# Designing a minibinder against an archaeal CBS domain protein

The chemical problem at this site is that greasy and charged side chains lie side by side. The target, a CBS domain-containing protein from the TACK group, presents a mostly helical surface where leucine, isoleucine and phenylalanine mingle with lysine, arginine and glutamate. A binder has to cover the hydrocarbon without stranding the charges.

Target sequence: MLRIIDIAVREVKTIEEEETVMKAADIMSQYNIGCLVVTKDGKPTGIITERDLLKRVIVPCLDPRTTKVSKVMSKPLIYGDPDMDLVYAAKFMINHNIKRLPIIDNGKLVGIVTFTDILRTLPEVVKNLEDLLVIGKLHPRFKKLLRR

Starting binder: SSEENLEKIAKSLIEILREEGAKIDEINFDDEEELKKQLKKELEKNGFTEEEMQFVLFLFSLDDFRKTAAKVAKRLN

Backbone model:
């Protein structure tokens, strides 16, 4: 059984809540990444994405030089434990409508997994996802996604 | 390979949608919001449940999946 930690990206870029959204944008641009885990005194508290910057900074014309990350970040942080099963994680992320799942172990950020990464791994867990889809009353027509 | 898995899922989903009568050939895969709106209408018209629609719409909200699905749909035509 594969766990989310087994496929996670371990180098997760972070930003403190008190930093500006300009700095968040600088980090995203510098590292060519679309999200940062937000921390308070080093502890994960939220997530900020390029979409958050567009919707919550640019569209309302907030000044990125003074607007704090804490004002526009997504909170509370939705996260998984390292031992979380990939199939369970996939359903969890669908139910919460999140594309990225930080992994927290004992209050510490240890990685991040994306839903696309889970999809790329799915044939190794096909049987388990099929069972979850049946329990969730998904139509039998989607069983074809899982058999190949 | 991991890209083959994504393509297999995309191919299977497109085939299922066509088999169920969803008219996906005119959907603009490059415009996420238009695609989701059109796809939601087709899924509702063809009797998909809310859970099935949530699953399909979530998959098409993923940039890499949507791009892969567009490539696969063009190749299948």
């Amino acid at each position: 059984m594969l766990r989310i930690i087994d496929i996670a990206v371990r180098e997760v870029k972070t930003i403190e809540e008190e930093e500006t959204v300009m700095k968040a944008a600088d980090i995203m641009s510098q590292y060519n990444i679309g999200c940062l885990v937000v921390t308070k005194d080093g502890k994960p508290t939220g997530i900020i994405t390029e979409r958050d910057l567009l919707k919550r900074v640019i569209v309302p014309c907030l000044d990125p030089r003074t607007t704090k990350v804490s004002k526009v970040m997504s909170k509370p942080l939705i996260y998984g434990d390292p031992d979380m099963d990939l199939v369970y994680a996939a359903k969890f992320m669908i139910n919460h409508n999140i594309k990225r799942l930080p992994i927290i172990d004992n209050g510490k950020l240890v990685g991040i997994v994306t839903f696309t990464d889970i999809l790329r791994t799915l044939p190794e867990v096909v049987k388990n996802l099929e069972d979850l889809l049946v329990i969730g009353k998904l139509h039998p027509r989607f069983k074809k996604l899982l058999r190949r | 390979s991991s890209e083959e898995n994504l393509e297999k899922i995309a191919k299977s989903l497109i085939e299922i949608l066509r088999e169920e009568g969803a008219k996906i050939d005119e959907i603009n895969f490059d415009d996420e919001e238009e695609l989701k709106k059109q796809l939601k209408k087709e899924l509702e018209k063809n009797g998909f449940t809310e859970e099935e629609m949530q699953f399909v719409l979530f998959l098409f909200s993923l940039d890499d999946f949507r791009k892969t699905a567009a490539k696969v749909a063009k190749r299948l035509n």

Every structure and outcome described here is computed, and none is measured.

Initially, the binder's helix 1 runs along target Leu119, Arg120 and residues from Arg141 to Arg148, while helix 3 covers Ile94, Phe115 and Phe142. Each trial makes swaps in the parent sequence, the best binder so far, and is compared with it. The binder ends at residue 77, so higher numbers always belong to the target.

## Trial 1

K8L+G47I+F58V sharply reduces predicted binding, leaving no reliable pose. Binder Lys8 and Gly47 only graze the target, whereas Phe58 nestles among Met93, Ile94, Asn97, Ile98 and Phe115. Valine probably leaves that pocket underfilled, though the other swaps may contribute.

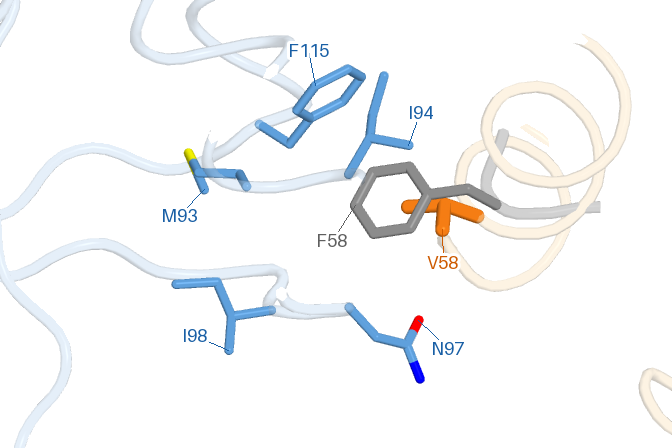
F58V laid onto the parent's pose near Met93, Ile94, Ile98 and Phe115, with the old side chain gray, the new one orange and target residues blue. The close-ups each come from a single predicted structure, whose polar contacts are dashed; the text follows the consensus of the predictions, so the two can differ.

## Trial 2

With N5E+F58L+L62D, computed binding goes down steeply, and the binder cannot be placed with confidence. Asn5 loses the amide that hydrogen-bonds to the Arg120 backbone, Phe58 loses its ring, and a charge replaces Leu62 beside Lys99 and Phe115. Any of these could be responsible.

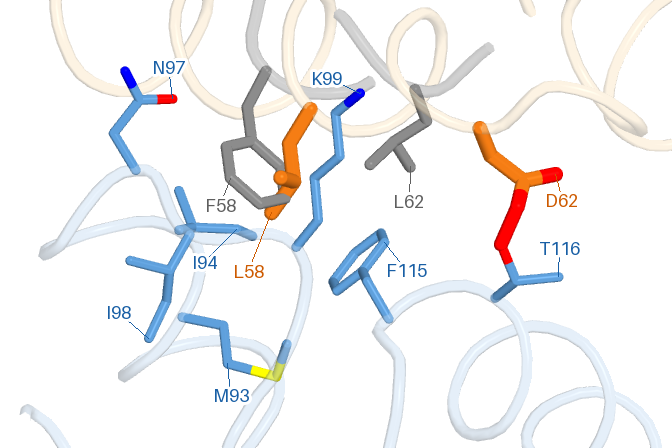
F58L and L62D with target Ile94, Ile98, Lys99 and Phe115.

## Trial 3

F48W+F58L badly underperforms in silico, again without a trustworthy pose. Tryptophan enlarges a binder loop residue that rests against Arg141 and Phe142. The recurring loss of Phe58 suggests that an aliphatic side chain cannot replace its flat ring, although that swap is never tested alone.

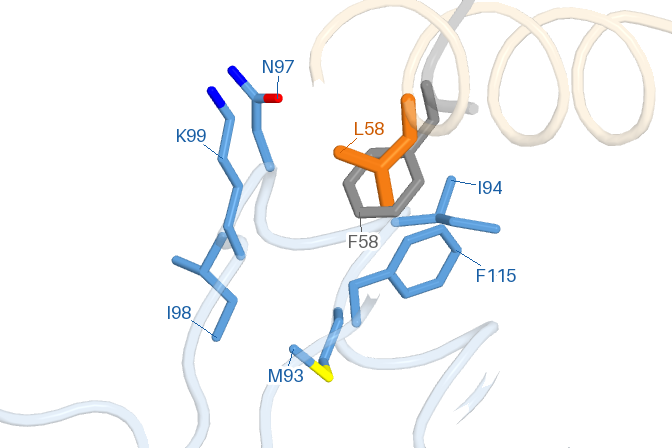
F58L with target Met93, Ile94, Ile98 and Phe115.

## Trial 4

S12E+I16W+E20Q improves predicted binding and becomes the parent sequence. The pose shifts. Position 12 leaves Leu145 to brush Lys127, position 16 trades Arg141, Phe142, Lys144 and Leu145 for Leu133, and position 20 gives up its Arg141 salt bridge. Binder Phe48 also lets go of Arg141 and Phe142. The gain may come from the new seating, with the broad indole against exposed leucine.

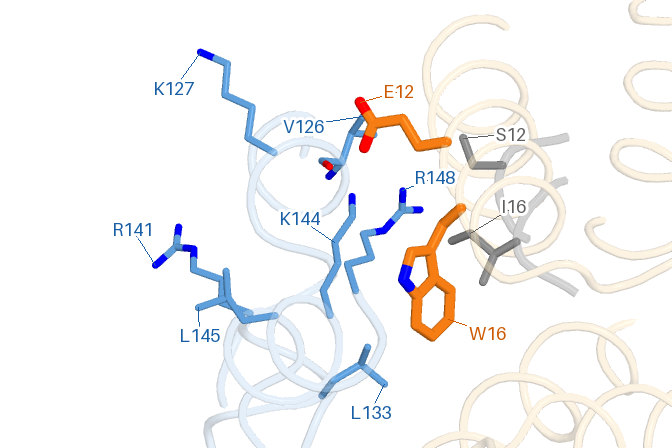
I16W and S12E with target Lys127, Leu133, Arg141 and Leu145.

## Trial 5

The modelled interaction gets stronger with I9A+F55Y, and both swaps are carried forward. In another shift of pose, position 9 moves from Leu119 to Pro123, while binder Lys8 gains Pro123 and Glu12 settles against Lys127. Tyr55 retains Ile94 but loses phenylalanine's contacts with Leu129, Leu132 and Leu133. Perhaps the small alanine lets helix 1 sit closer.

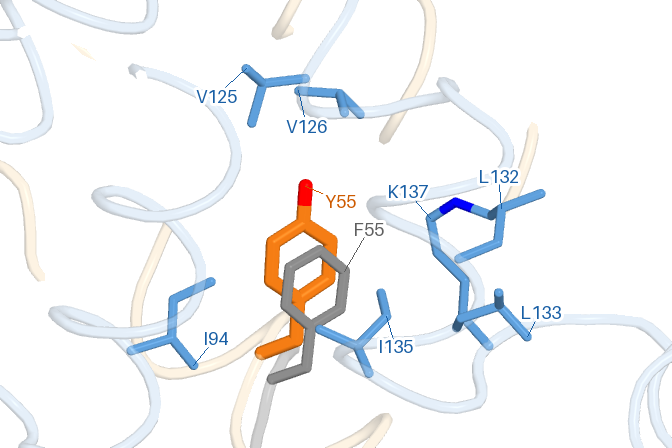
F55Y with target Ile94, Val126, Leu132 and Leu133.

## Trial 6

E51Q+L62E is predicted to be strongly deleterious. Binder position 51 is peripheral, with glutamine only skimming Leu133. Glu62 keeps Lys99 and gains a hydrogen bond to Thr116, but loses Phe115, and binder Ser61 no longer makes its backbone hydrogen bond with Lys99. The new polar contacts seemingly cannot repay the loss of leucine's hydrophobic cover.

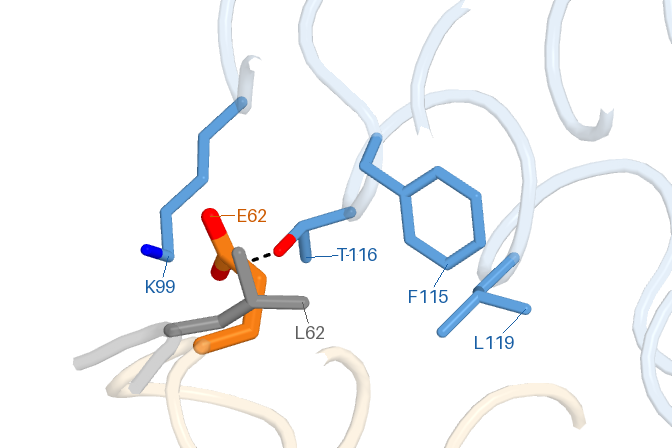
L62E with target Lys99, Phe115 and Thr116.

## Trial 7

For N5E+Y55L, computed binding goes down. Leu55 adds Leu132 and Leu133 to its Ile94 contact, yet Glu5, though still against Arg120 and Pro123, loses the hydrogen bond to the Arg120 backbone. A carboxylate cannot donate to a carbonyl, which may explain the drop, as may the missing tyrosine ring.

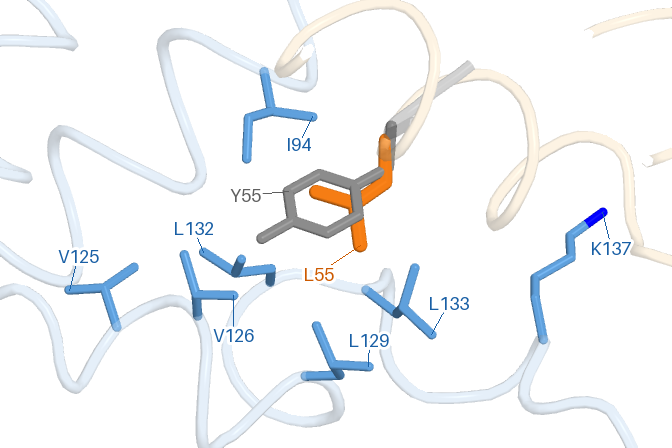
Y55L with target Ile94, Leu132 and Leu133.

## Trial 8

N5W+E52W underperforms severely in silico and yields no dependable pose. One indole replaces the hydrogen-bonding Asn5, and the other replaces Glu52, which only grazes Leu138. Crowding is plausible, but there are no new contacts to confirm it.

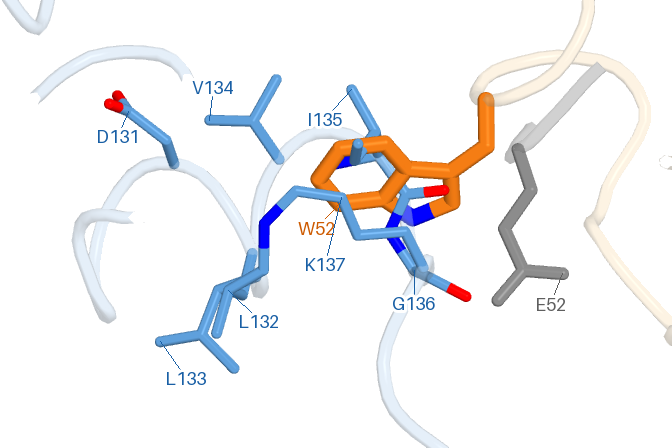
E52W laid onto the parent's pose near target Leu132, Leu133 and Lys137.

## Trial 9

Predicted binding is greatly reduced by A9E+E12K+E52D. The snug contact of Ala9 with Pro123 gives way to glancing ones, including with the acidic Glu124, and binder Lys8 loses Pro123 too. Lys12 abandons Lys127, perhaps repelled, and Asp52 finds no steady partner. A regained salt bridge from binder Glu3 to Arg120 does not compensate.

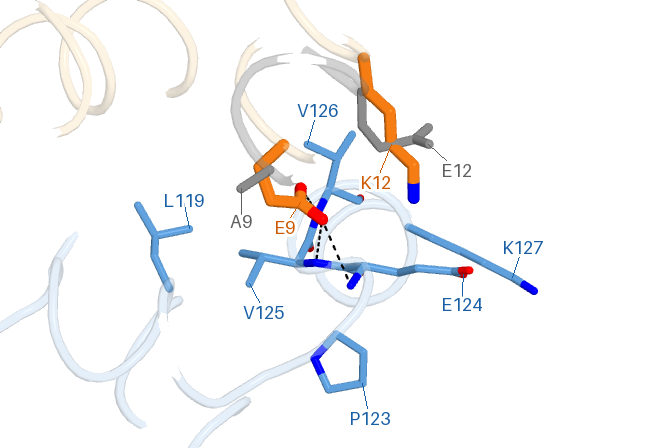
A9E and E12K with target Pro123, Glu124 and Lys127.

## Trial 10

E52Q+Q54M outperforms the parent sequence in silico and replaces it. Where Glu52 only brushed Leu138, glutamine lies against Leu133 and hydrogen-bonds to its backbone, plausibly because an amide can donate. Met54 turns a marginal touch on Ile94 into a proper hydrophobic contact, and binder Glu12 gains Glu130. Either swap could carry the benefit.

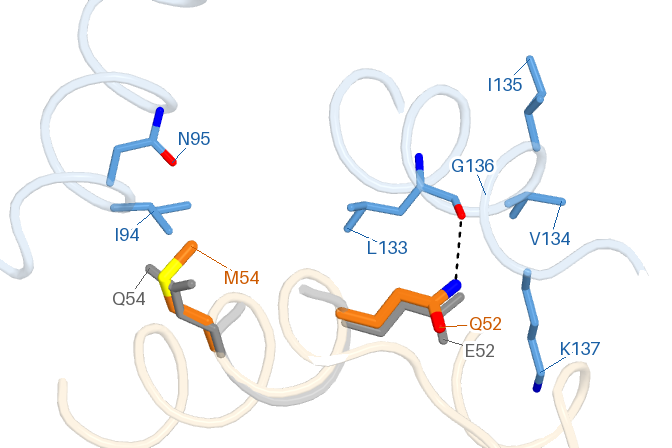
E52Q and Q54M with target Ile94 and Leu133.

## Trial 11

The modelled interaction gets much weaker with E12M+Q20L+Q52M. Gln20, which by now hydrogen-bonds to Lys137, becomes a disengaged leucine, and Met52 loses the bond to the Leu133 backbone. Met12 trades Val126 and Lys127 for Leu129, and the shifted pose takes binder Lys8 and Ala9 off Pro123. Removing the like-charge pairing of Glu12 with Glu130 apparently cannot offset these losses.

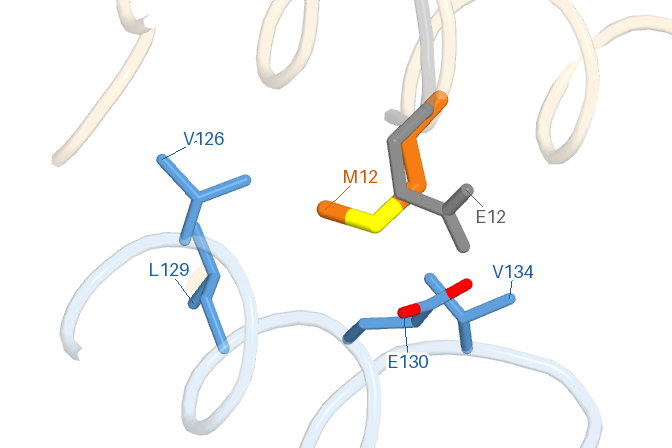
E12M, with the old binder laid onto the new pose, near target Val126, Leu129 and Glu130.

## Trial 12

N5Y+W16N sends computed binding far down. Tyr5 touches Arg120, Thr121 and Pro123 but lacks the backbone hydrogen bond. Asn16 meets Leu133, whereas the much larger tryptophan lay across Glu130. Binder Lys8 and Glu12 also shed contacts, so helix 1 seems to loosen, despite new salt bridges from binder Glu32 and Glu33 to target Arg51.

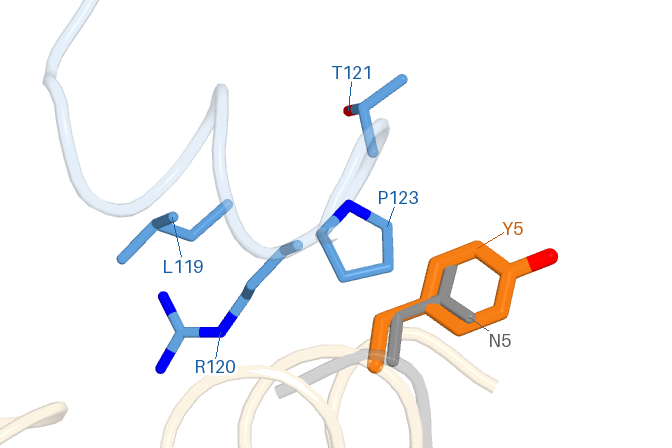
N5Y with target Arg120, Thr121 and Pro123.

## Trial 13

A9E+F58Y is predicted to be highly deleterious, with no credible pose. Tyrosine keeps the ring at binder position 58 but may push a hydroxyl into the largely nonpolar pocket. Glutamate at position 9, beside Pro123, also accompanied the drop in trial 9, so tyrosine cannot be singled out.

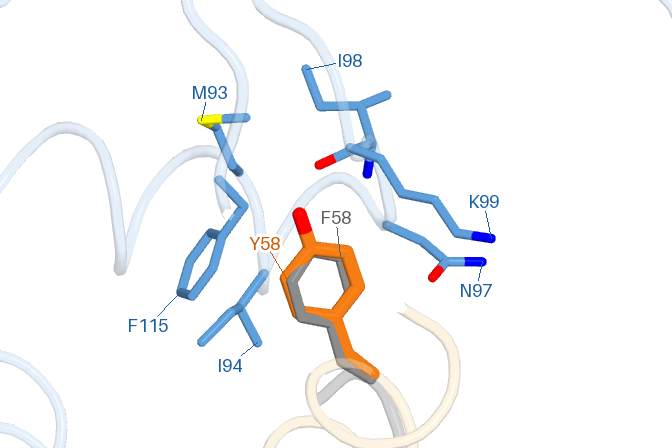
F58Y laid onto the parent's pose among target Met93, Ile94, Ile98 and Phe115.

## Trial 14

Predicted binding is essentially unchanged by E3D+N5K+Q20E, and the parent sequence stays. Asp3 loses the Arg120 salt bridge, Lys5 the Arg120 backbone bond and Glu20 the bonds to Lys137, while binder Met54 leaves Ile94. A new salt bridge from binder Lys8 to Glu124 may compensate, but the contacts do not fully explain the tie. None of the lost contacts appears indispensable.

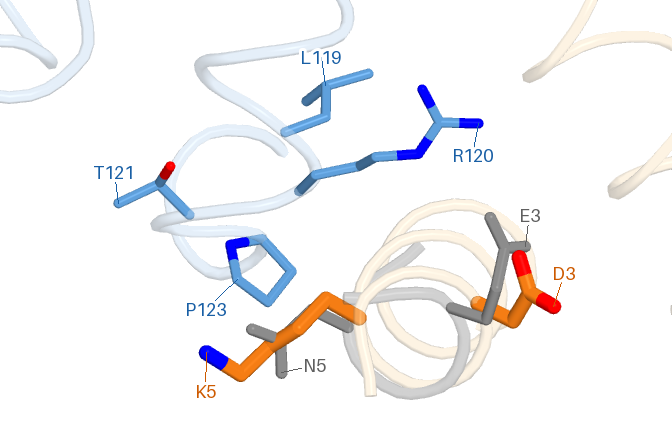
N5K and E3D with target Arg120 and Pro123.

## Trial 15

With Q20H+D64N, the modelled interaction weakens markedly. His20 loses Lys137, neutral Asn64 forfeits the Arg120 salt bridge, and Met54 leaves Ile94 as the binder shifts. Since trial 14 tolerates losing the Lys137 and Ile94 contacts, suspicion falls on the missing Asp64 charge, though histidine may bring its own cost.

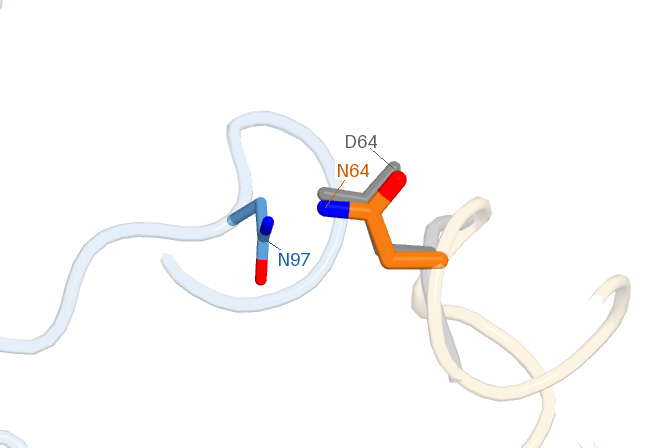
D64N, with the old binder laid onto the new pose, and target Asn97.

## Trial 16

K8R+E12N+Q20D falls far short of the parent sequence in silico. Arg8 preserves the Pro123 contact, but Asn12 keeps only Lys127, losing Val126 and Glu130. Asp20 lets go of Lys137, and binder Met54 of Ile94. The shorter side chains may simply lack reach.

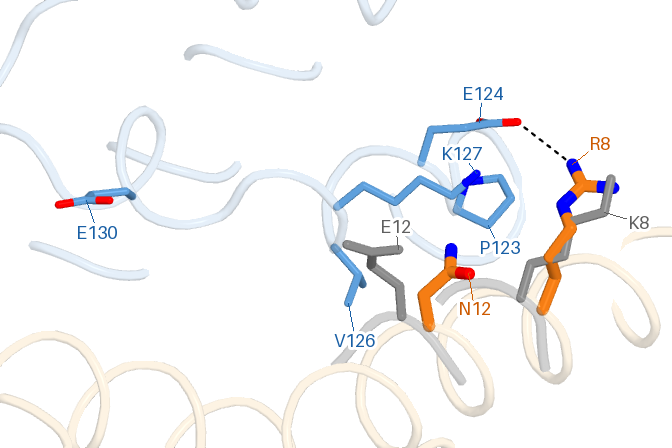
E12N and K8R with target Pro123, Val126, Lys127 and Glu130.

## Trial 17

Computed binding goes down heavily with E12V+T49V. Binder Thr49 only skims Gly136, and valine there makes no lasting contact. Val12 exchanges Val126 and Lys127 for Leu129, and the pose shifts, pulling binder Asn5, Lys8 and Ala9 off Pro123 despite new contacts with target leucines. As in trial 11, a hydrophobe at position 12 may draw helix 1 out of register.

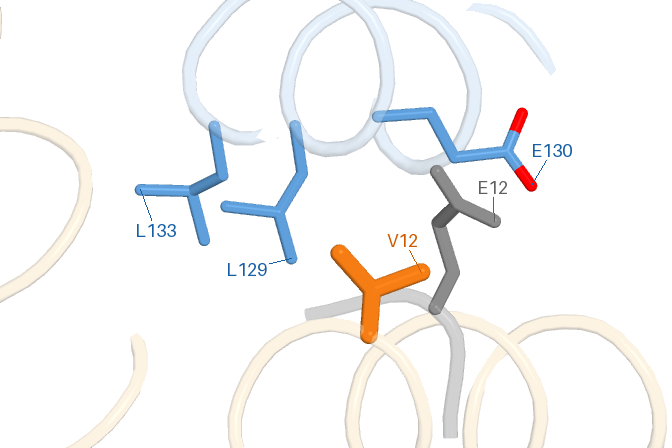
E12V, with the old binder laid onto the new pose, near target Leu129, Glu130 and Leu133.

## What this target wants

The best design comes from trial 10 and carries I9A+S12E+I16W+E20Q+E52Q+Q54M+F55Y. Its predicted binding is far better than the starting design's, and its interface is modelled with confidence.

Final binder: SSEENLEKAAKELIEWLREQGAKIDEINFDDEEELKKQLKKELEKNGFTEEQMMYVLFLFSLDDFRKTAAKVAKRLN

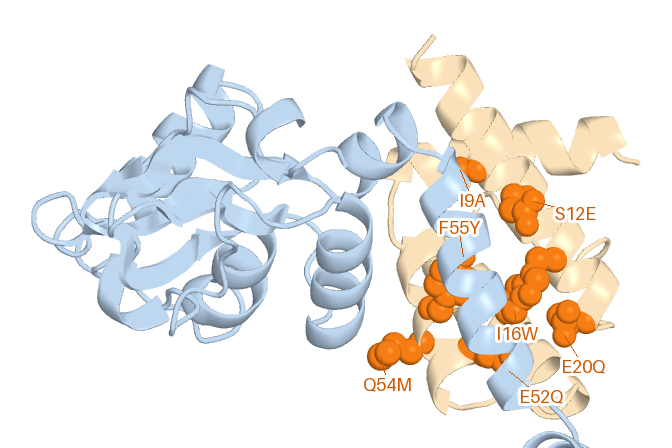
The final complex, with the target pale blue, the binder pale orange and side chains that differ from the start as orange spheres.

Because swaps always come in groups, preferences at single positions remain inferences. The predictions favor a hydrophobic core on and just after binder helix 3: phenylalanine at 58 among Met93, Ile94, Ile98 and Phe115, leucine at 62 against Phe115, and methionine at 54 and tyrosine at 55 over Ile94. In the final model, Tyr55 also reaches Leu129, Glu130 and Leu133 and hydrogen-bonds to the Val126 backbone.

On helix 1, they favor a small residue at 9 against Pro123, glutamate at 12 beside Lys127 and a large aromatic at 16 over Glu130. Around the rim, they favor an amide at 52 for the Leu133 backbone and an acid at 64 for Arg120. Binder Glu3, Asn5 and Gln20 make polar contacts but accept some polar replacements.

The changes to avoid, on these predictions, are replacing Phe58, putting acids at 9 or 62, placing bulky rings at 5, shrinking Trp16 and making position 12 hydrophobic or positive. Extra contacts elsewhere do not rescue modelled binding when helix 1 slips off Pro123.